The target is a dynein light chain from Papaver, possibly a single domain of the protein. The binding site spans helical surfaces and an adjoining loop, mixing nonpolar side chains with charged and polar ones.

Target sequence: MDKTATDTTTAAKATKIKRTSSSEVMKLATLAVELNITVRSSNMHVTMQEKAFIFTRKLLTVNKSNTKNTKPTPTQIALAIKKEFDASYGPAWHCIVGKSFGSFVTHSPGGFLYFSIDNLYLLLFKTEVQPVIQ

The binder is a 114-residue nanobody, and its starting sequence is: QVQLVETGGGLVQPGGSLRLSCTASGFTVDDYVMTWYRQAPGKQRELVAVIWPESDSKNYTDSVRGRFTISRDNTKNMVYLQMNSLKPEDTAVYYCNVLGRDSWGQGTQVTVSS

The predicted pose of the binder on its target:
Amino acid sequence: MDKTATDTTTAAKATKIKRTSSSEVMKLATLAVELNITVRSSNMHVTMQEKAFIFTRKLLTVNKSNTKNTKPTPTQIALAIKKEFDASYGPAWHCIVGKSFGSFVTHSPGGFLYFSIDNLYLLLFKTEVQPVIQ
Amino acid sequence: QVQLVETGGGLVQPGGSLRLSCTASGFTVDDYVMTWYRQAPGKQRELVAVIWPESDSKNYTDSVRGRFTISRDNTKNMVYLQMNSLKPEDTAVYYCNVLGRDSWGQGTQVTVSS
């Protein structure tokens, strides 16, 4: 049995954490190429970036057999991603989707990803917000 | 705990109809992209229908368009798949899921045979 890749680790994974391995970074880069994704800027753990990439591609291919007026809108994509990230990682996530936009945001540490997929740009970030008293 | 339970499958003749139900617990179906997939023996699971959160927007794979309708009942927290004009090639196990999730229920068997 080859101890190198698996044993180090998988058995001990509950106690080893947070650090991103070189193998995980390479896997993420390979995945991005396969999904036609370019990361423009990131402050986000590799596993969260992977989720964003895979989920976004799934949203875009929901209608793989083409019919008219069946492409998801940027707003539908943004809502779905925001909801998925709130559920997976806790609130408050925000998502902006479009073909062209300027932005400048303040975000929580580890909660920022700006990437493109096909010709679409996505800004995904987390804040520590509280409700406004009205 | 998040759970999805599919029901309503059965044996039906070609041209017949069935209505599948997906009962969700632990989350609100209107907050997510809800899906029906199907898997025939020896084939990969394929997406059949999608309903988008907070709207009545829906998408279908071409082979079922015009015959199948996905819907949502937010008061019962359920998703449905109405299947009309059934064909032998619709024979499969049908699964309900949230888009992007890899956890699958038992599914419900639909068999279209004379």
């Amino acid at each position: 049995m080859d101890k190198t890749a698996t044993d180090t680790t998988t058995a001990a994974k509950a106690t080893k954490i947070k650090r991103t391995s070189s193998s995980e970074v390479m896997k993420l880069a390979t995945l991005a190429v396969e999904l036609n994704i370019t990361v423009r800027s990131s402050n986000m753990h590799v596993t969260m970036q992977e989720k964003a990439f895979i989920f976004t591609r799934k949203l875009l291919t929901v209608n793989k057999s083409n019919t008219k007026n069946t492409k998801p809108t940027p707003t539908q994509i943004a809502l779905a991603i925001k909801k998925e990230f709130d559920a997976s990682y806790g609130p408050a996530w925000h998502c902006i989707v479009g073909k062209s936009f300027g932005s400048f945001v303040t975000h929580s540490p580890g909660g920022f990803l700006y990437f493109s997929i096909d010709n679409l740009y996505l800004l995904l970030f987390k804040t520590e917000v509280q409700p406004v008293i009205q | 705990q998040v759970q999805l339970v599919e029901t309503g499958g059965g044996l039906v003749q070609p041209g017949g109809s069935l209505r599948l139900s997906c009962t969700a617990s632990g989350f609100t179906v209107d907050d997510y992209v809800m899906t029906w997939y199907r898997q025939a023996p020896g084939k990969q699971r394929e997406l059949v229908a999608v309903i988008w959160p907070e709207s009545d927007s829906k998408n279908y794979t071409d082979s079922v368009r015009g015959r199948f309708t996905i819907s949502r009942d937010n008061t019962k927290n359920m998703v449905y798949l109405q299947m009309n004009s059934l064909k032998p090639e619709d024979t499969a196990v049908y699964y309900c899921n949230v888009l992007g999730r890899d956890s699958w229920g038992q599914g419900t068997q639909v068999t279209v045979s004379s």

Numbering runs sequentially along each chain, without an antibody scheme. Every structure here is computed, and every verdict on binding is a prediction from the modelled interface, not a measurement. Each trial modifies the best design so far, called the incumbent, and is compared with it.

Will D31I let the binder engage the target more strongly? No, less strongly, by prediction. In CDR1, D31 forms a salt bridge with the target's K83. Isoleucine cannot pair with that positive charge, which may be why the variant has no reliable placement on the target.

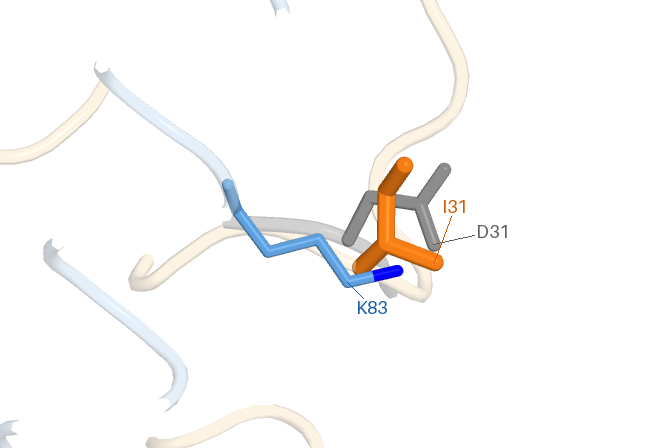
D31I laid onto the earlier pose beside target K83, with the old side chain gray, the new one orange and target residues blue. Only one of the repeated predictions is pictured each time, with dashes for its possible hydrogen bonds; the description keeps to bonds found in a majority of the models.

How does G100S affect binding strength? Predicted strength increases greatly, and the variant becomes the incumbent. The CDR3 glycine only grazes target F55 and K58, whereas serine rests against F55 and hydrogen-bonds to target E84. Nearby, binder D102 gains a salt bridge with K58 as binder R101 loses one with E84. A small side chain probably fills a gap here and may steady the loop.

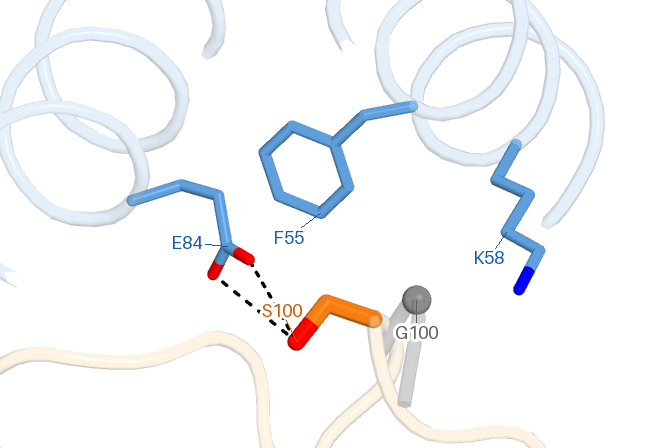
G100S with target F55, K58 and E84.

Is E54G/L99N a gain, a loss or neutral for binding? A large predicted loss. In the incumbent, E54 of CDR2 touches target L79 and pairs with K83, while L99 of CDR3 lies against target K58, L59 and V62. The variant removes one side chain, makes the other polar and yields no dependable pose. Either substitution could be responsible.

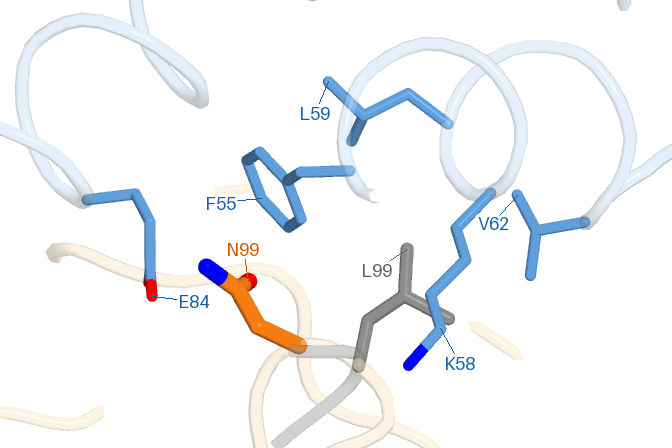
L99N laid onto the earlier pose, with target F55, K58, L59, V62 and E84.

Does S57L make this a weaker binder? Not weaker but stronger in the model, so it joins G100S in the incumbent. The CDR2 serine offers a hydrogen bond to target Q76. Leucine gives that up but spreads across target T70, K71, P72 and Q76, and binder W52 gains contact with target N63. Covering this loop with a nonpolar side chain seems worth more than the lost bond.

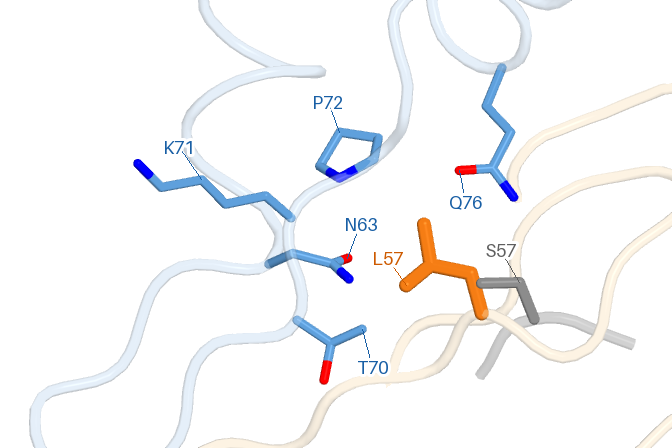
S57L with target N63, T70, K71, P72 and Q76.

Will D56S strengthen the binder's hold? No, the predicted hold is about the same, and the incumbent stays. D56 in CDR2 has no lasting target contact, while serine touches target Q76 and hydrogen-bonds to it through the backbone. Binder W52 and N59 lose hydrogen bonds to target N63, however, so gains and losses may cancel.

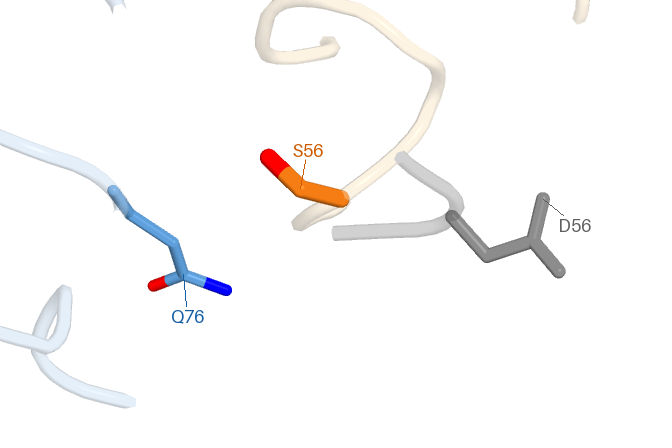
D56S near target Q76, with the old binder laid onto the new pose.

What does D31R/L99P do to binding strength? It falls sharply in the prediction, and no trustworthy pose emerges. Arginine brings a like charge to target K83. Proline constrains the CDR3 backbone and removes the leucine that spans target F55, K58, L59 and V62. Both are plausible causes, and this trial cannot separate them.

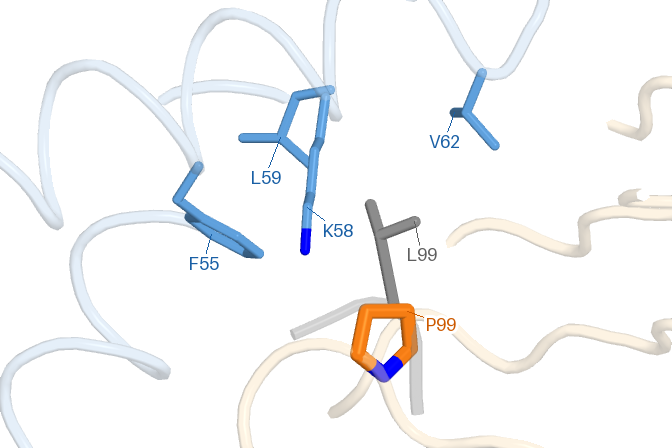
L99P laid onto the earlier pose, with target F55, K58, L59 and V62.

Does S100N count as a gain, a loss or neutral? A large computed loss. Asparagine still touches target F55, but hydrogen-bonds to target K58 instead of E84, and binder D102 loses its salt bridge with K58. The larger side chain probably fits this small space poorly.

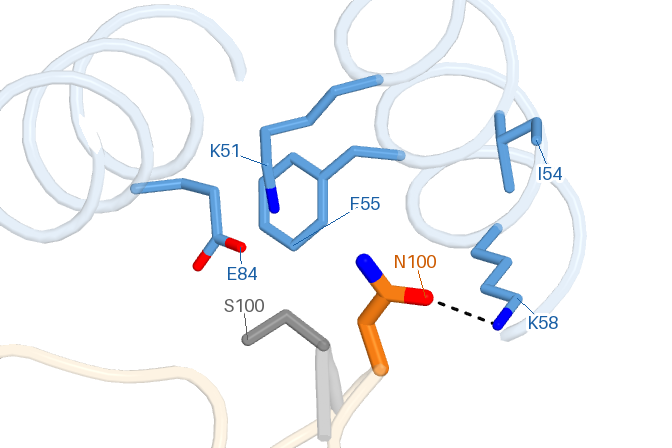
S100N with target K51, I54, F55, K58 and E84.

Might S55V weaken binding? Yes, weaker binding is predicted. S55 in CDR2 hydrogen-bonds to target Q76, and valine merely leans against it. Unlike leucine at position 57, it reaches no additional target residues, so there is apparently nothing to repay the lost bond.

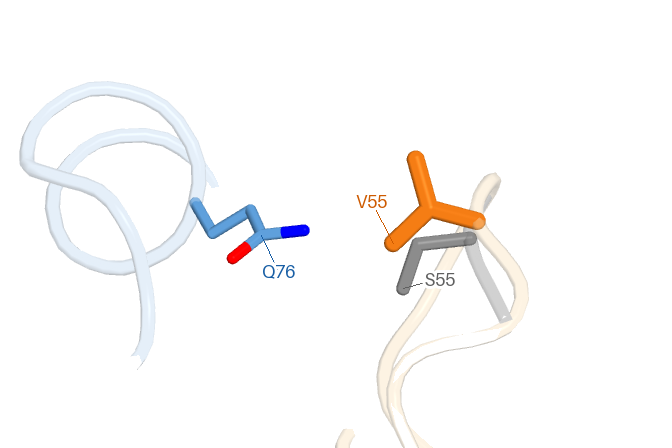
S55V with target Q76.

Will Y32W/S100T let the binder engage more strongly? No, far less strongly in the model. In CDR1, tryptophan meets target K83 and A87, which tyrosine only brushes. Threonine keeps serine's contact with target F55 and its hydrogen bond to E84. These contacts do not explain the drop; added bulk at either position might.

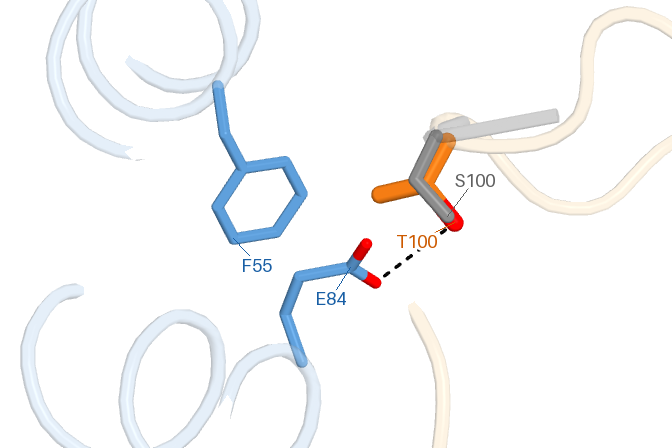
S100T with target F55 and E84.

What is the impact of L57P? Predicted binding strength decreases greatly. Leucine covers target T70, K71, P72 and Q76, while proline makes only glancing contact with T70 and Q76. Its compact ring seems to lack the reach, and may also distort CDR2.

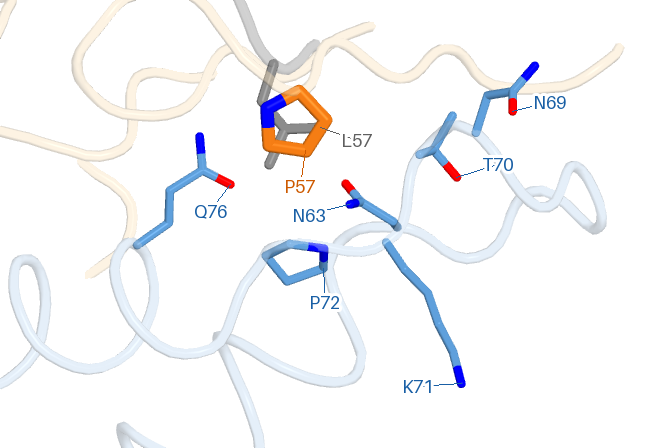
L57P with target N63, N69, T70, K71, P72 and Q76.

Where does V50A/S100T fall: gain, loss or neutral? It is modelled as a large loss. Shortening V50 in CDR2 nearly removes its contact with target V62, and binder W52 loses touch with both V62 and target N63. Threonine now lies against target F55 and K58, with no bond to E84. Both variants carrying S100T fare badly, which makes it suspect, but neither isolates it.

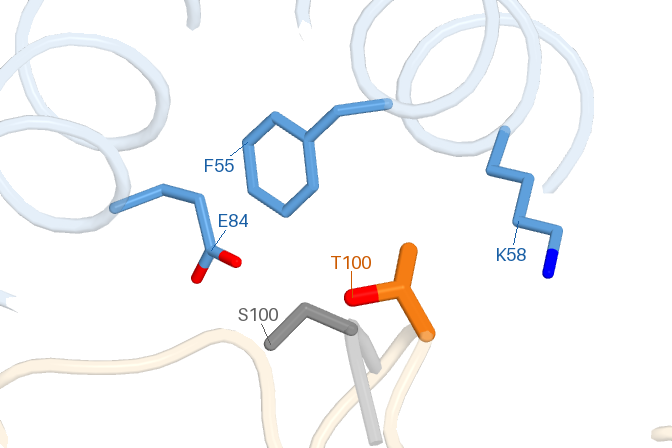
S100T with target F55, K58 and E84.

Is the binder weaker with L99E? Yes, much weaker by prediction. Glutamate scarcely reaches target F55, K58 and V62 and loses L59. Binder D102 also gives up its salt bridge with K58, although binder R101 regains one with target E84. Despite the nearby lysine, this patch appears to need a hydrophobic partner, consistent with the earlier asparagine and proline variants.

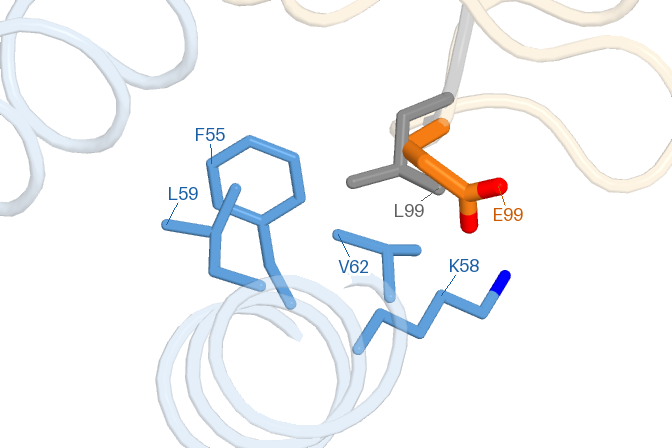
L99E with target F55, K58, L59 and V62.

Will E54M/N59R tighten the binder's grip? No, the computed grip is far weaker. Methionine keeps the contact with target L79 but removes a negative charge. In CDR2, arginine retains asparagine's bond to the backbone of target N63 and adds hydrogen bonds to target K64 and S65. The contacts leave the result unexplained, though making the binder more positive may suit this lysine-rich site poorly.

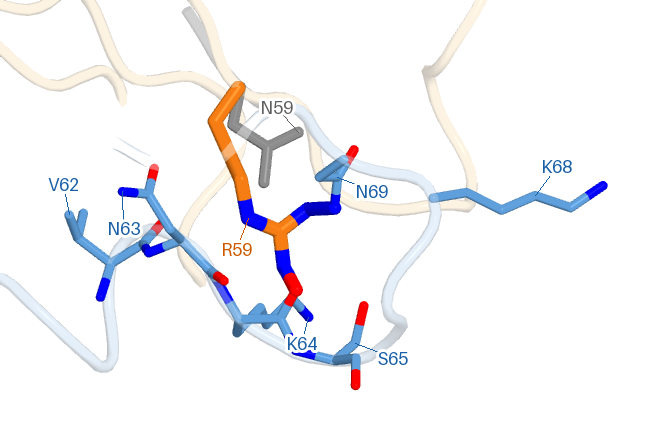
N59R with target V62, N63, K64, S65, K68 and N69.

How does binding strength respond to S100A? It is predicted to be essentially unaffected, and serine stays. Alanine keeps the contact with target F55 but cannot hydrogen-bond to target E84. Binder R101 pairs with E84 instead, while binder D102 releases target K58. This suggests that serine's advantage over glycine comes more from having a small side chain than from its hydroxyl.

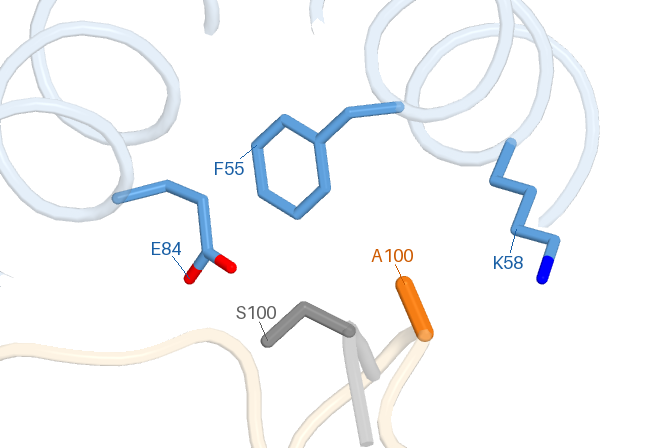
S100A with target F55, K58 and E84.

Should D31E be called a gain, a loss or neutral? A predicted loss. Glutamate has the same charge as aspartate, yet forms no salt bridge with target K83 and hardly meets it. A new backbone hydrogen bond from binder L99 to target K58 does not compensate. Length seems to matter here as well as charge.

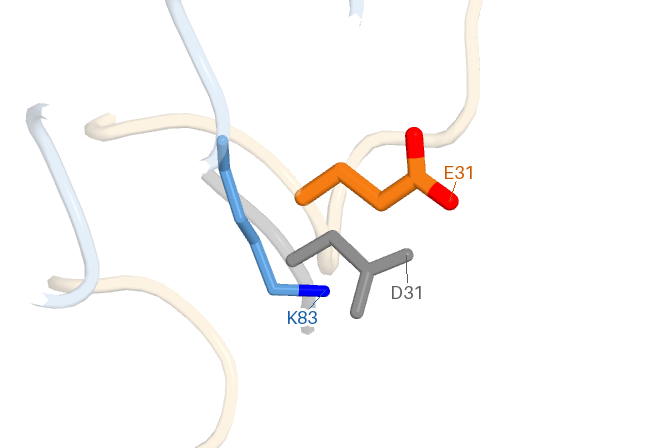
D31E with target K83.

Would P53M leave the binder weaker? Yes, far weaker in the model. The CDR2 proline sits against target L79, whereas methionine finds no consistent contact. Binder W52 also loses target V62, and binder D102 loses its salt bridge with target K58. Proline may hold the loop in a shape that a flexible side chain cannot maintain.

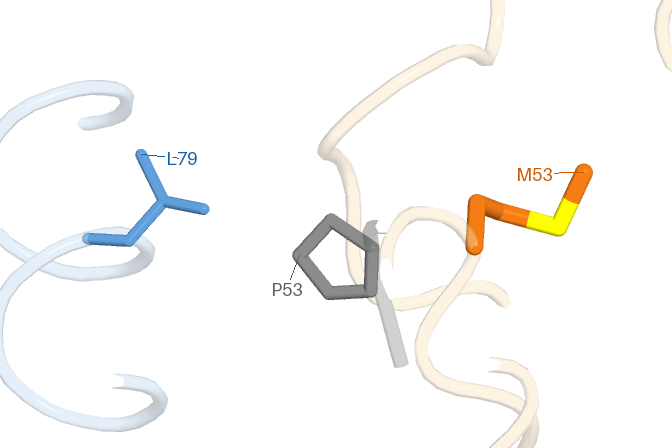
P53M with target L79.

Will Y32F/D56S let the binder engage more strongly? Yes, more strongly by prediction, and both substitutions enter the incumbent. Phenylalanine settles against target K83 and A87, which tyrosine only skims, while S56 makes no lasting contact. Binder N59 shifts its hydrogen bonds to the side chain of target N63 and the backbone of T70. Since D56S alone is neutral, Y32F is the likelier source, perhaps because the ring fits closer without its hydroxyl, though the two may cooperate.

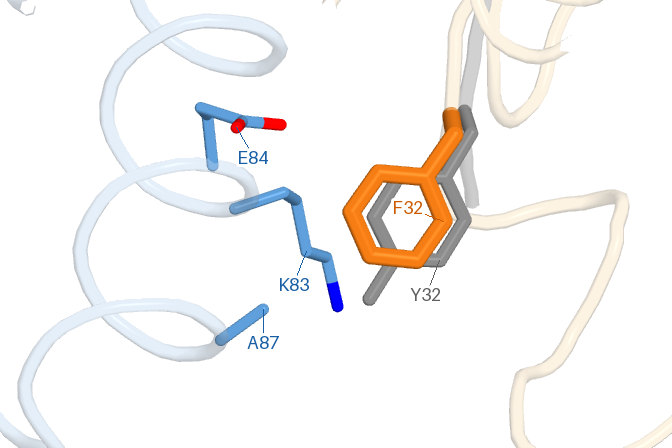
Y32F with target K83, E84 and A87.

What effect does L57I have on binding strength? Predicted strength decreases. Isoleucine touches the same target residues as leucine, T70, P72 and Q76, so the contacts offer no explanation. Branching closer to the backbone may make for a poorer fit.

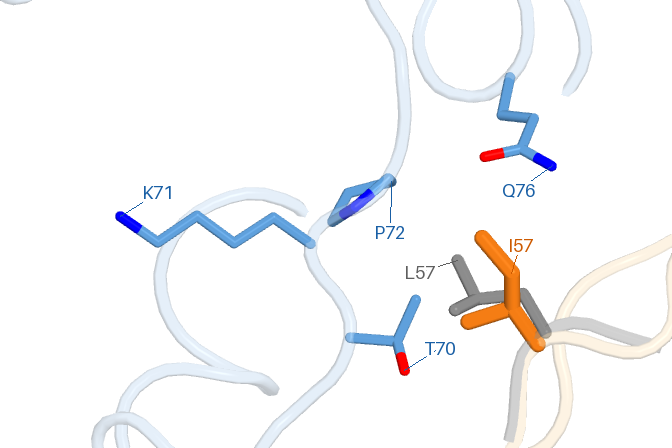
L57I with target T70, K71, P72 and Q76.

The best design overall carries Y32F/D56S/S57L/G100S. It has a confidently modelled interface and is predicted to bind far better than the starting nanobody.

Final sequence: QVQLVETGGGLVQPGGSLRLSCTASGFTVDDFVMTWYRQAPGKQRELVAVIWPESSLKNYTDSVRGRFTISRDNTKNMVYLQMNSLKPEDTAVYYCNVLSRDSWGQGTQVTVSS

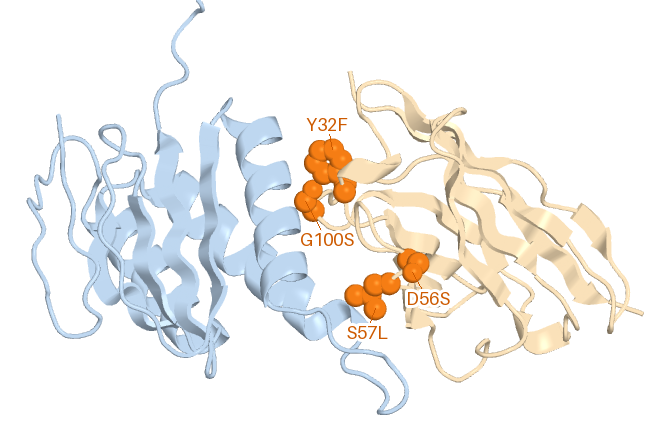
The whole final complex, with the target pale blue, the binder pale orange and side chains that differ from the start as orange spheres.

Against this target, the predictions favor hydrophobic coverage from the binder: L99 across target F55, K58, L59 and V62, and L57 over target T70, P72 and Q76. Binder V50 and W52 share target V62, P53 meets target L79, and F32 lies against target K83 and A87. Binder position 100 needs a small side chain beside target F55, with serine and alanine serving about equally.

Among the binder's polar residues, the predictions favor D31 paired with target K83, serine over valine at 55, and probably N59 along the target's loop, while position 56 tolerates aspartate or serine. They disfavor charge in place of L99, glycine or extra bulk at 100, proline at 57 and methionine at 53. Even close substitutes such as D31E and L57I lower predicted binding, so side-chain shape appears to matter alongside chemistry.